Mutating a nanobody against a DUF1905 domain-containing protein

The target was a DUF1905 domain-containing protein, or one domain of it: MFVFDAELWVWDARRMDTWTFVTLPEDVSDQIRDIATPGAGFGAVKVRVGVGASNWSTSVFPDKQSGCYVLPIKAAVRKKNAIEAGDVVEVTVEVV

The starting binder was a nanobody: ELQLVESGGGLVQAGGSLTVSCAASGFPSGPYSAGWSRQAPGKERELVAYIFSGGGAIYEDTVKGRFTISRDNAKNTLYLQMNSLKPEDTAMYYCARPSSTRPGYAYWGQGTQVTVSG

Backbone model:
């Protein structure tokens, strides 16, 4: 299980009502890559995620330019936890 | 100069299909993340599909199973295949690519209009 702080970001700061993302830190991403089973064929890694009151299963996706994984955060999670793009949030991730 | 140009929009009957395209120029070759957003009159812009540079895609719940995002790296072109179109899919569709060097910034096209009648 990994615990880290990450900034929520959007692909344009002027759009806030759908998907946001966090980038997993480089050290966390490296460790996940070492654990991950390449069974999906797309580089995605199945995970259990915790943010505030929300806990769910999803995937993290590799970003080729940074070498880090990216985690999508849906609007429902943001609304439940009263967070928005630009906020730094504590994230827990467990590879499943 | 970096530029994104959407095309392929038009008028289509409900239940129909349409593919919109996004041609990129001035961007380096290689894997990239990109997405499609849409904005209907009087509504906020919403991300409908996003494809990651390492593979995989996510979709807005209301389009999941109907829309497919894809890309052709050789042509530097992003696609959105839209099936089973509904009147509520009527919107201006924009492609975007997040900047790799400027966090919170994206390059956007000017959009292509999709109108679903019926």
């Amino acid at each position: 299980m990994f615990v880290f702080d990450a900034e929520l970001w959007v692909w344009d700061a002027r759009r806030m009502d759908t998907w946001t993302f966090v980038t997993l830190p480089e050290d966390v991403s490296d460790q996940i890559r070492d654990i991950a089973t390449p069974g999906a064929g797309f580089g995605a890694v199945k995970v259990r995620v915790g943010v505030g009151a929300s806990n769910w299963s999803t995937s993290v996706f590799p970003d080729k330019q940074s070498g880090c994984y990216v985690l999508p955060i849906k609007a429902a999670v943001r609304k439940k936890n009263a967070i928005e793009a630009g906020d730094v949030v504590e994230v827990t991730v467990e590879v499943v | 100069e970096l530029q994104l140009v959407e095309s392929g929009g038009g008028l289509v009957q409900a239940g129909g299909s349409l593919t919109v395209s996004c041609a990129a120029s001035g961007f380096p070759s290689g894997p990239y993340s990109a997405g499609w957003s849409r904005q209907a009159p009087g509504k906020e812009r919403e991300l409908v599909a996003y494809i990651f540079s390492g593979g995989g895609a996510i979709y807005e719940d209301t389009v999941k199973g109907r829309f497919t995002i894809s890309r052709d790296n050789a042509k530097n072109t992003l696609y959105l295949q839209m099936n089973s179109l509904k009147p509520e899919d009527t919107a201006m569709y924009y492609c975007a690519r997040p900047s790799s060097t400027r966090p919170g910034y994206a390059y956007w096209g000017q959009g292509t209009q999709v109108t679903v009648s019926g």

Residues are numbered sequentially along each chain, not by an antibody scheme. The target site combined aromatic residues (Trp11, Trp19, Phe21, Phe61) with charged loop residues (Asp12, Arg14, Arg15, Asp63, Lys64, Lys74). The binder's CDR2 covered target Phe21 and Phe61 and reached Lys64, while its CDR3 ran along target Trp11 to Ala13.

All structures and effects here came from calculations on the interface, and none from experiment. Each design was made from, and compared with, the best binder so far, called the incumbent.

The first design carried G104M in CDR3, where the glycine made a backbone hydrogen bond with target Ala13. Predicted affinity was essentially unchanged, and the starting binder remained the incumbent. Methionine kept the bond and also rested against Ala13, apparently to little benefit.

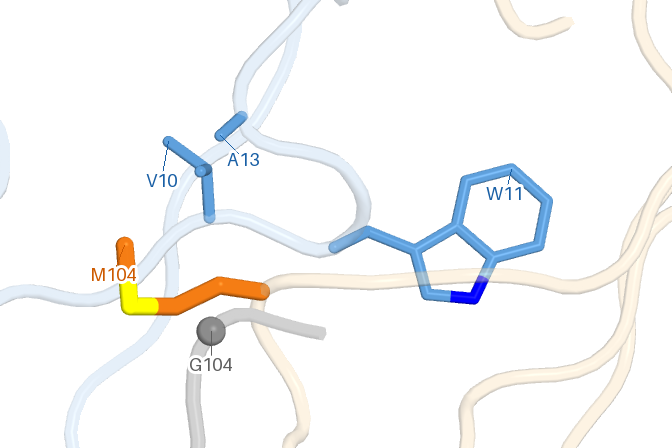
G104M beside target Val10, Trp11 and Ala13, with the old side chain gray, the new one orange and the target blue. The close-ups each come from a single predicted structure, whose polar contacts are dashed; only those that persist from model to model count as bonds in the text.

Y50H+Y105F changed two binder tyrosines: Tyr50 lay against target Trp11 and Phe21, and Tyr105 only grazed Trp11. The pair was expected to hurt and was dropped. No reliable bound structure emerged, and the effects of the two mutations could not be separated.

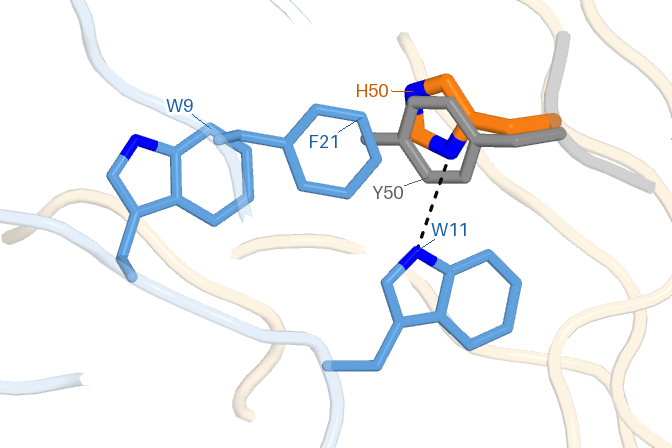
Y50H with target Trp9, Trp11 and Phe21.

G55F put a ring on a CDR2 glycine at the fringe of target Phe42 and Phe61. The calculation was indifferent, so the incumbent stayed. The phenylalanine only brushed those residues and target Pro62, probably burying too little surface to matter.

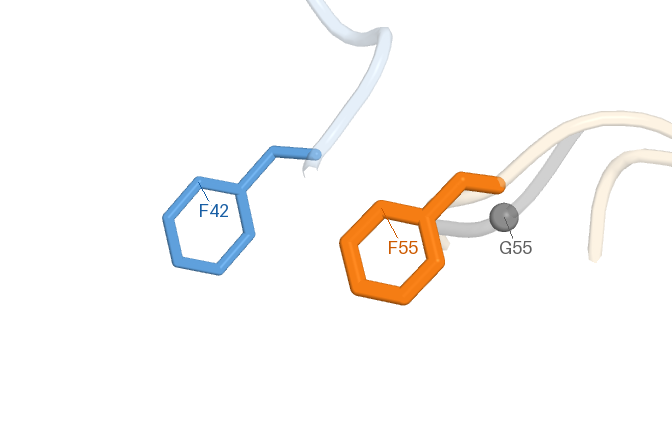
G55F with target Phe42.

F52W enlarged a CDR2 residue nestled among target Phe21, Phe61 and Val70. Predicted affinity fell sharply. The binder could not be placed with confidence, but one plausible reading is that tryptophan was too large for this hydrophobic patch.

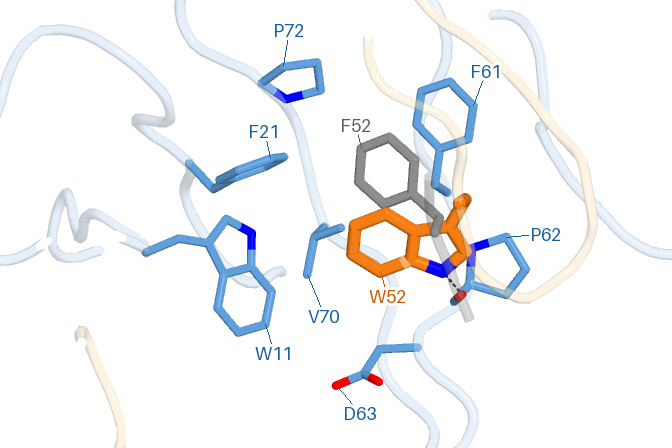
F52W amid target residues including Phe21, Phe61 and Val70.

F52M+A96M replaced the same phenylalanine along with binder Ala96, which sat against target Trp11. The design was strongly disfavored by the calculation and gave no dependable complex. Losing the flat ring, crowding Trp11, or both could have been responsible.

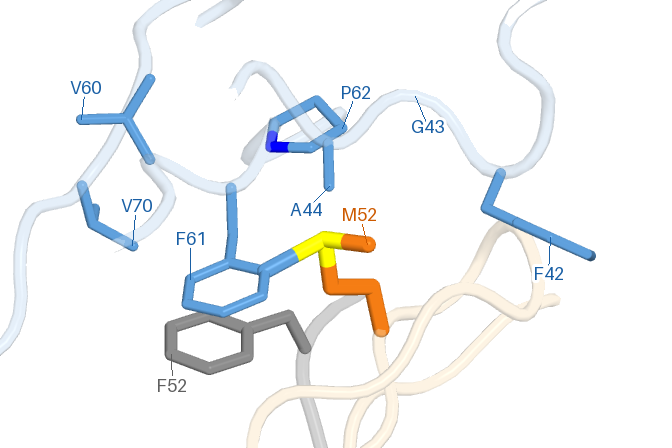
F52M with target residues including Phe42, Phe61 and Val70.

S33K lengthened a CDR1 serine that scarcely reached target Asp63. Predicted affinity held about level, and the mutation was not kept. The lysine formed a salt bridge with Asp63, but binder Pro31 and Ser53 lost their packing against target Lys64, and binder Gly54 lost its backbone bond to target Pro62. Gain and losses may have cancelled.

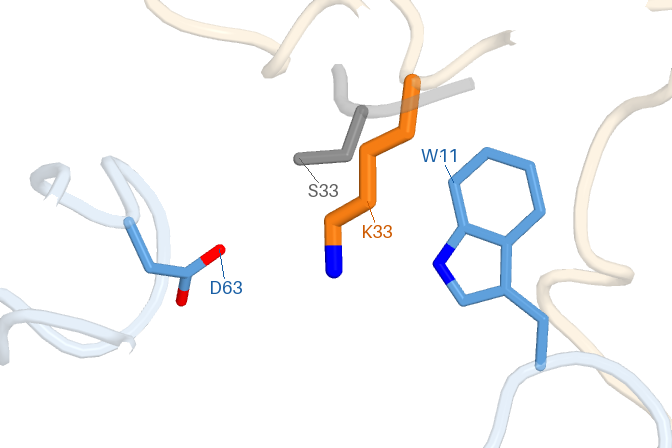
S33K with target Trp11 and Asp63.

A106H altered a CDR3 alanine that fitted against target Trp11 and Asp12 and shared a backbone hydrogen bond with Trp11. The design was predicted to bind more weakly. Its bound geometry was uncertain, though a histidine ring may be hard to accommodate where two backbones run so close.

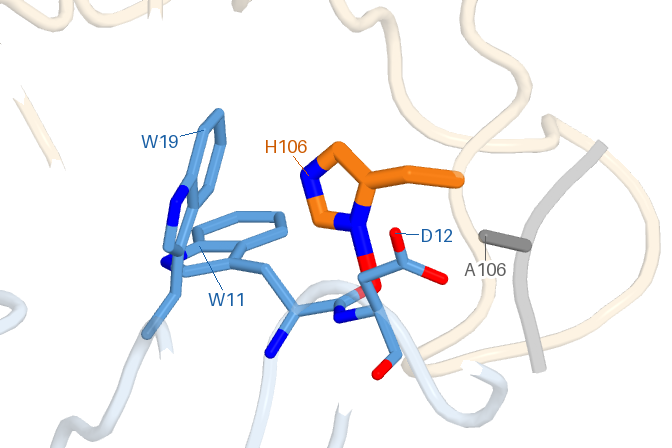
A106H with target Trp11, Asp12 and Trp19.

S53D+G54A changed neighbors in CDR2. Ser53 hydrogen-bonded to target Asp63 and to the backbone of target Lys64, against which it also lay, and Gly54 made a backbone bond with target Pro62. Predicted affinity rose, and this design became the incumbent. Asp53 kept the Lys64 contacts but sat near the like charge of Asp63, while Ala54 gave up the Pro62 bond. These contacts did not explain the gain, and neither mutation could be credited alone.

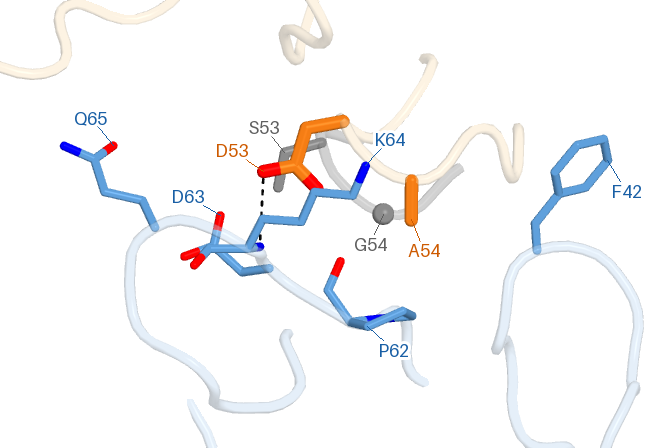
S53D+G54A with target residues including Pro62, Asp63 and Lys64.

A57P+Y105F came next. Binder Ala57 skimmed target Phe61, and in the new incumbent Tyr105 leaned on target Arg14 and made a backbone bond with target Trp11. The calculation disfavored the pair and found no trustworthy placement. Proline may have strained CDR2, or the tyrosine hydroxyl may have mattered.

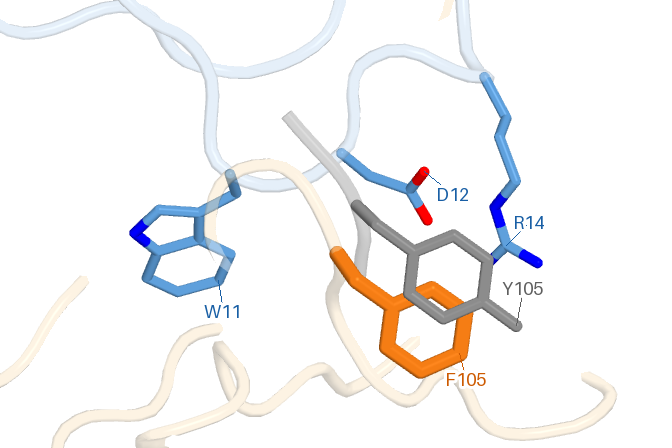
Y105F with target Trp11, Asp12 and Arg14.

Y50V shrank the CDR2 tyrosine lying against target Trp11 and Phe21. The design was predicted to bind far more tightly and became the incumbent, with S53D+G54A carried along. Val50 touched target Trp11 and Trp19, and new backbone hydrogen bonds joined binder Tyr59 to target Lys74 and binder Ala106 to target Asp12. Meanwhile, binder Leu47 and Trp108 drew away from Trp11, and binder Phe52 from target Val70. A compact hydrophobic side chain probably let the whole interface settle differently.

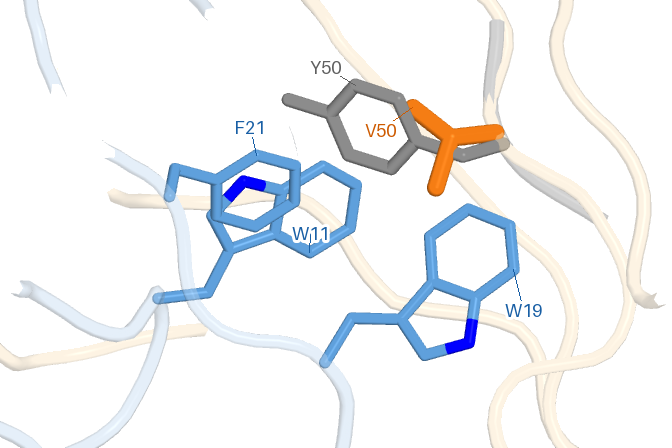
Y50V with target Trp11, Trp19 and Phe21.

P31L+Y105F replaced the CDR1 proline resting on target Lys64 and the CDR3 tyrosine that met target Trp11 and Arg14. Predicted affinity fell steeply. Leu31 still reached Lys64, and Phe105 kept the Trp11 backbone bond but left Arg14. Both hydrogen bonds gained with Y50V also vanished. The lost Arg14 contact or a less rigid CDR1 could have contributed.

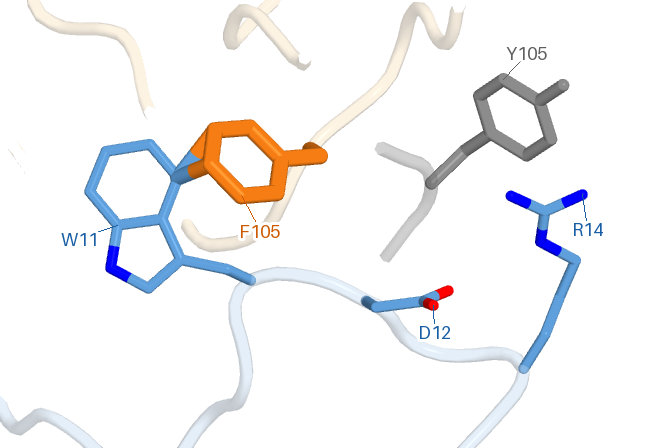
Y105F beside target Trp11, Asp12 and Arg14.

I58N+G104Q changed binder Ile58, seated on target Trp19, Phe61 and Pro72, and the glycine bonded to target Ala13. This was expected to hurt greatly. Asn58 lost Pro72, and Gln104 lost the backbone bond. A polar amide likely suited the hydrophobic patch poorly, although either mutation could have caused the drop.

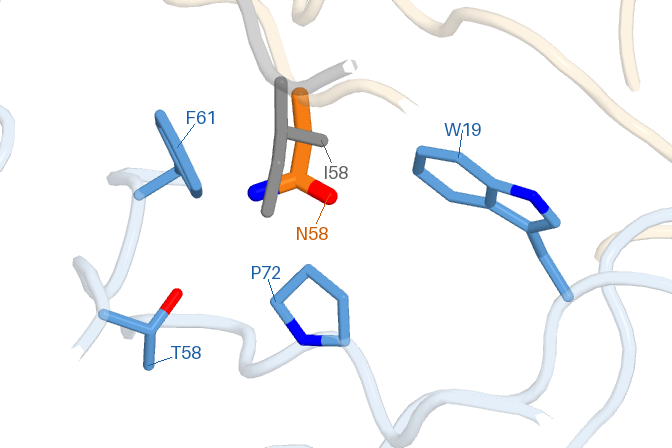
I58N with target Trp19, Thr58, Phe61 and Pro72.

Y59D+Y105T replaced binder Tyr59, whose backbone bonded to target Lys74, and binder Tyr105, beside target Trp11 and Arg14. Weaker binding was predicted. Despite its complementary charge, Asp59 hardly reached Lys74, and Thr105 kept the Trp11 bond without packing against Arg14. Binder Ile58 also slipped off target Trp19, suggesting that the disturbance spread beyond the mutated sites.

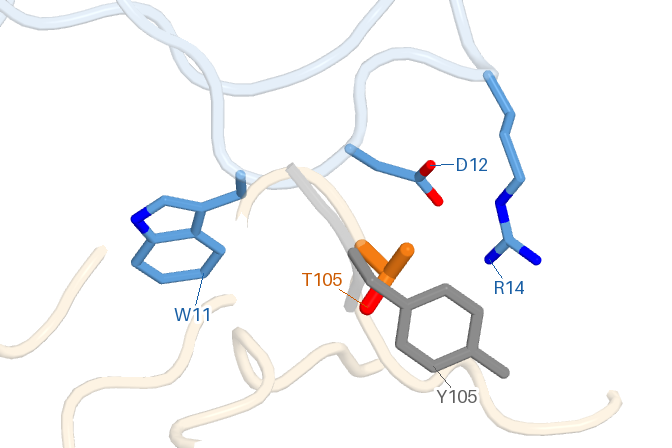
Y105T with target Trp11, Asp12 and Arg14.

G104M was then made on the current incumbent, where the glycine still bonded to target Ala13. This time predicted affinity fell. Methionine preserved the bond but added no packing against Ala13, and binder Pro31 lost its contact with target Lys64. The mutation had been neutral earlier, so its effect seemed to depend on the rest of the binder.

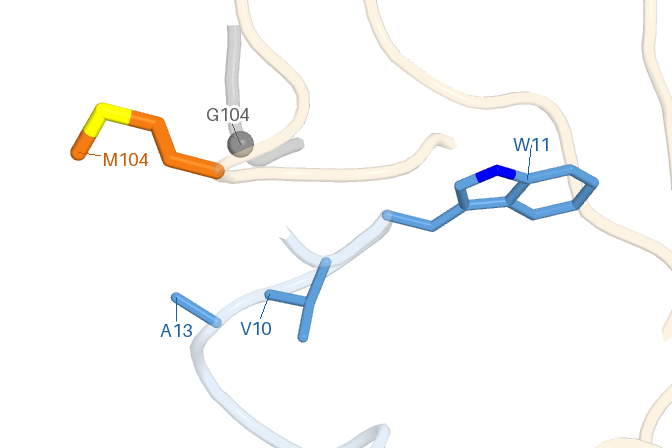
G104M with target Val10, Trp11 and Ala13.

G56S+P98S placed serines at binder Gly56, on the edge of target Phe42 and Phe61, and binder Pro98, which lay on target Trp11. The calculation strongly disfavored it. Ser56 gained contact with Phe61 and Ser98 still touched Trp11, but binder Tyr59, Tyr105 and Ala106 lost backbone bonds to the target. Glycine and proline both shape loops, so the cost may have been conformational.

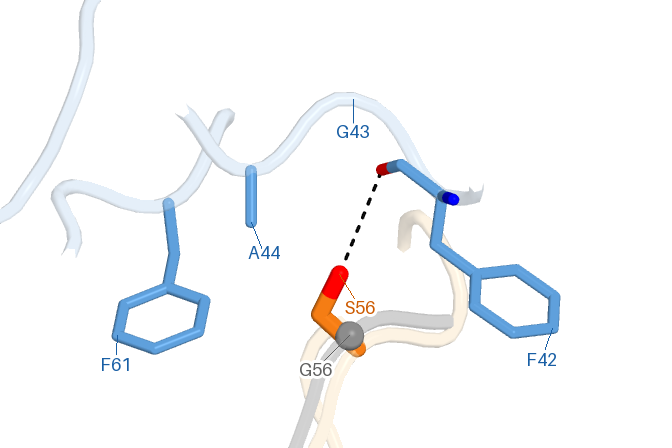
G56S with target Phe42, Gly43, Ala44 and Phe61.

I58L exchanged the isoleucine on target Trp19, Phe61 and Pro72 for its isomer. Predicted affinity barely moved, and the incumbent stood. Leucine kept the same partners, suggesting that hydrophobic bulk mattered more than branching. The bonds gained with Y50V were lost, perhaps offset by new contacts such as binder Phe52 on target Val70. Their loss alone was therefore unlikely to explain the earlier drops.

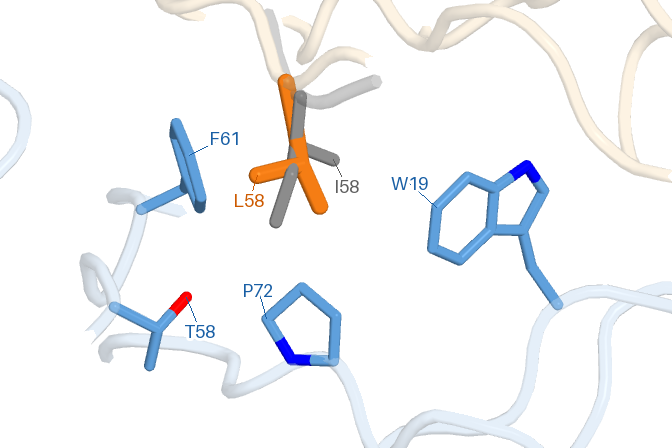
I58L with target Trp19, Thr58, Phe61 and Pro72.

D53I removed the binder aspartate that sat near target Asp63, lay against target Lys64 and hydrogen-bonded to its backbone. The design was predicted to bind much more weakly, with no credible bound structure. Serine and aspartate had both made that bond, which an isoleucine side chain cannot, so polarity probably mattered more than relief of charge repulsion.

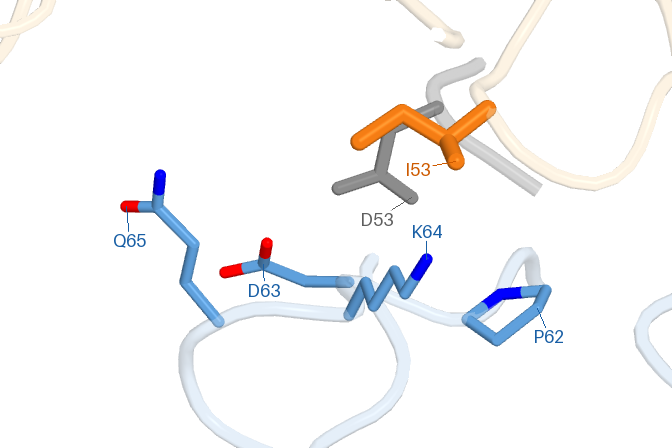
D53I with target Pro62, Asp63, Lys64 and Gln65.

The best design overall was Y50V+S53D+G54A, predicted to bind far more tightly than the start, with moderate confidence in its modelled interface. Its sequence was: ELQLVESGGGLVQAGGSLTVSCAASGFPSGPYSAGWSRQAPGKERELVAVIFDAGGAIYEDTVKGRFTISRDNAKNTLYLQMNSLKPEDTAMYYCARPSSTRPGYAYWGQGTQVTVSG

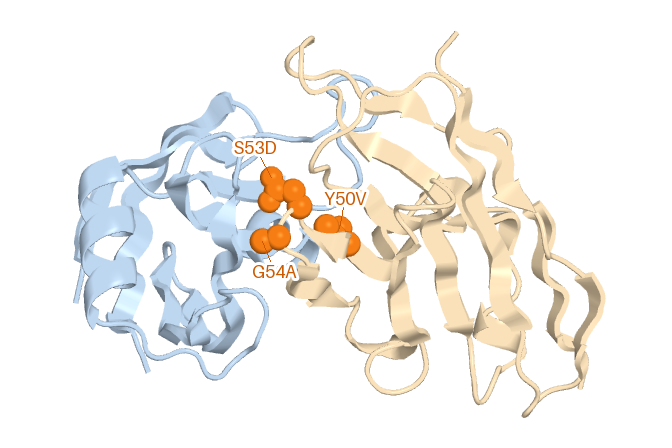
The final complex, with the target pale blue, the binder pale orange and the side chains of Y50V+S53D+G54A as orange spheres.

Against this target, the predictions favored a CDR2 with well-sized hydrophobic side chains: a compact valine at 50 for target Trp11 and Trp19, phenylalanine at 52 for target Phe21 and Phe61, and isoleucine or leucine at 58 for target Trp19, Phe61 and Pro72. At binder position 53 they favored a polar residue able to bond to the backbone of target Lys64, with aspartate next to Ala54 the best combination tried.

In CDR3, they favored keeping small Gly104 and Ala106 for backbone contact with the target's Trp11 to Arg14 loop, and Tyr105 against target Arg14, although that tyrosine was only ever mutated in pairs. They argued against extra bulk at binder positions 52, 104 and 106, isoleucine at 53, and the combinations that added or removed a loop proline. An extra ring or salt bridge at the rim brought no predicted gain.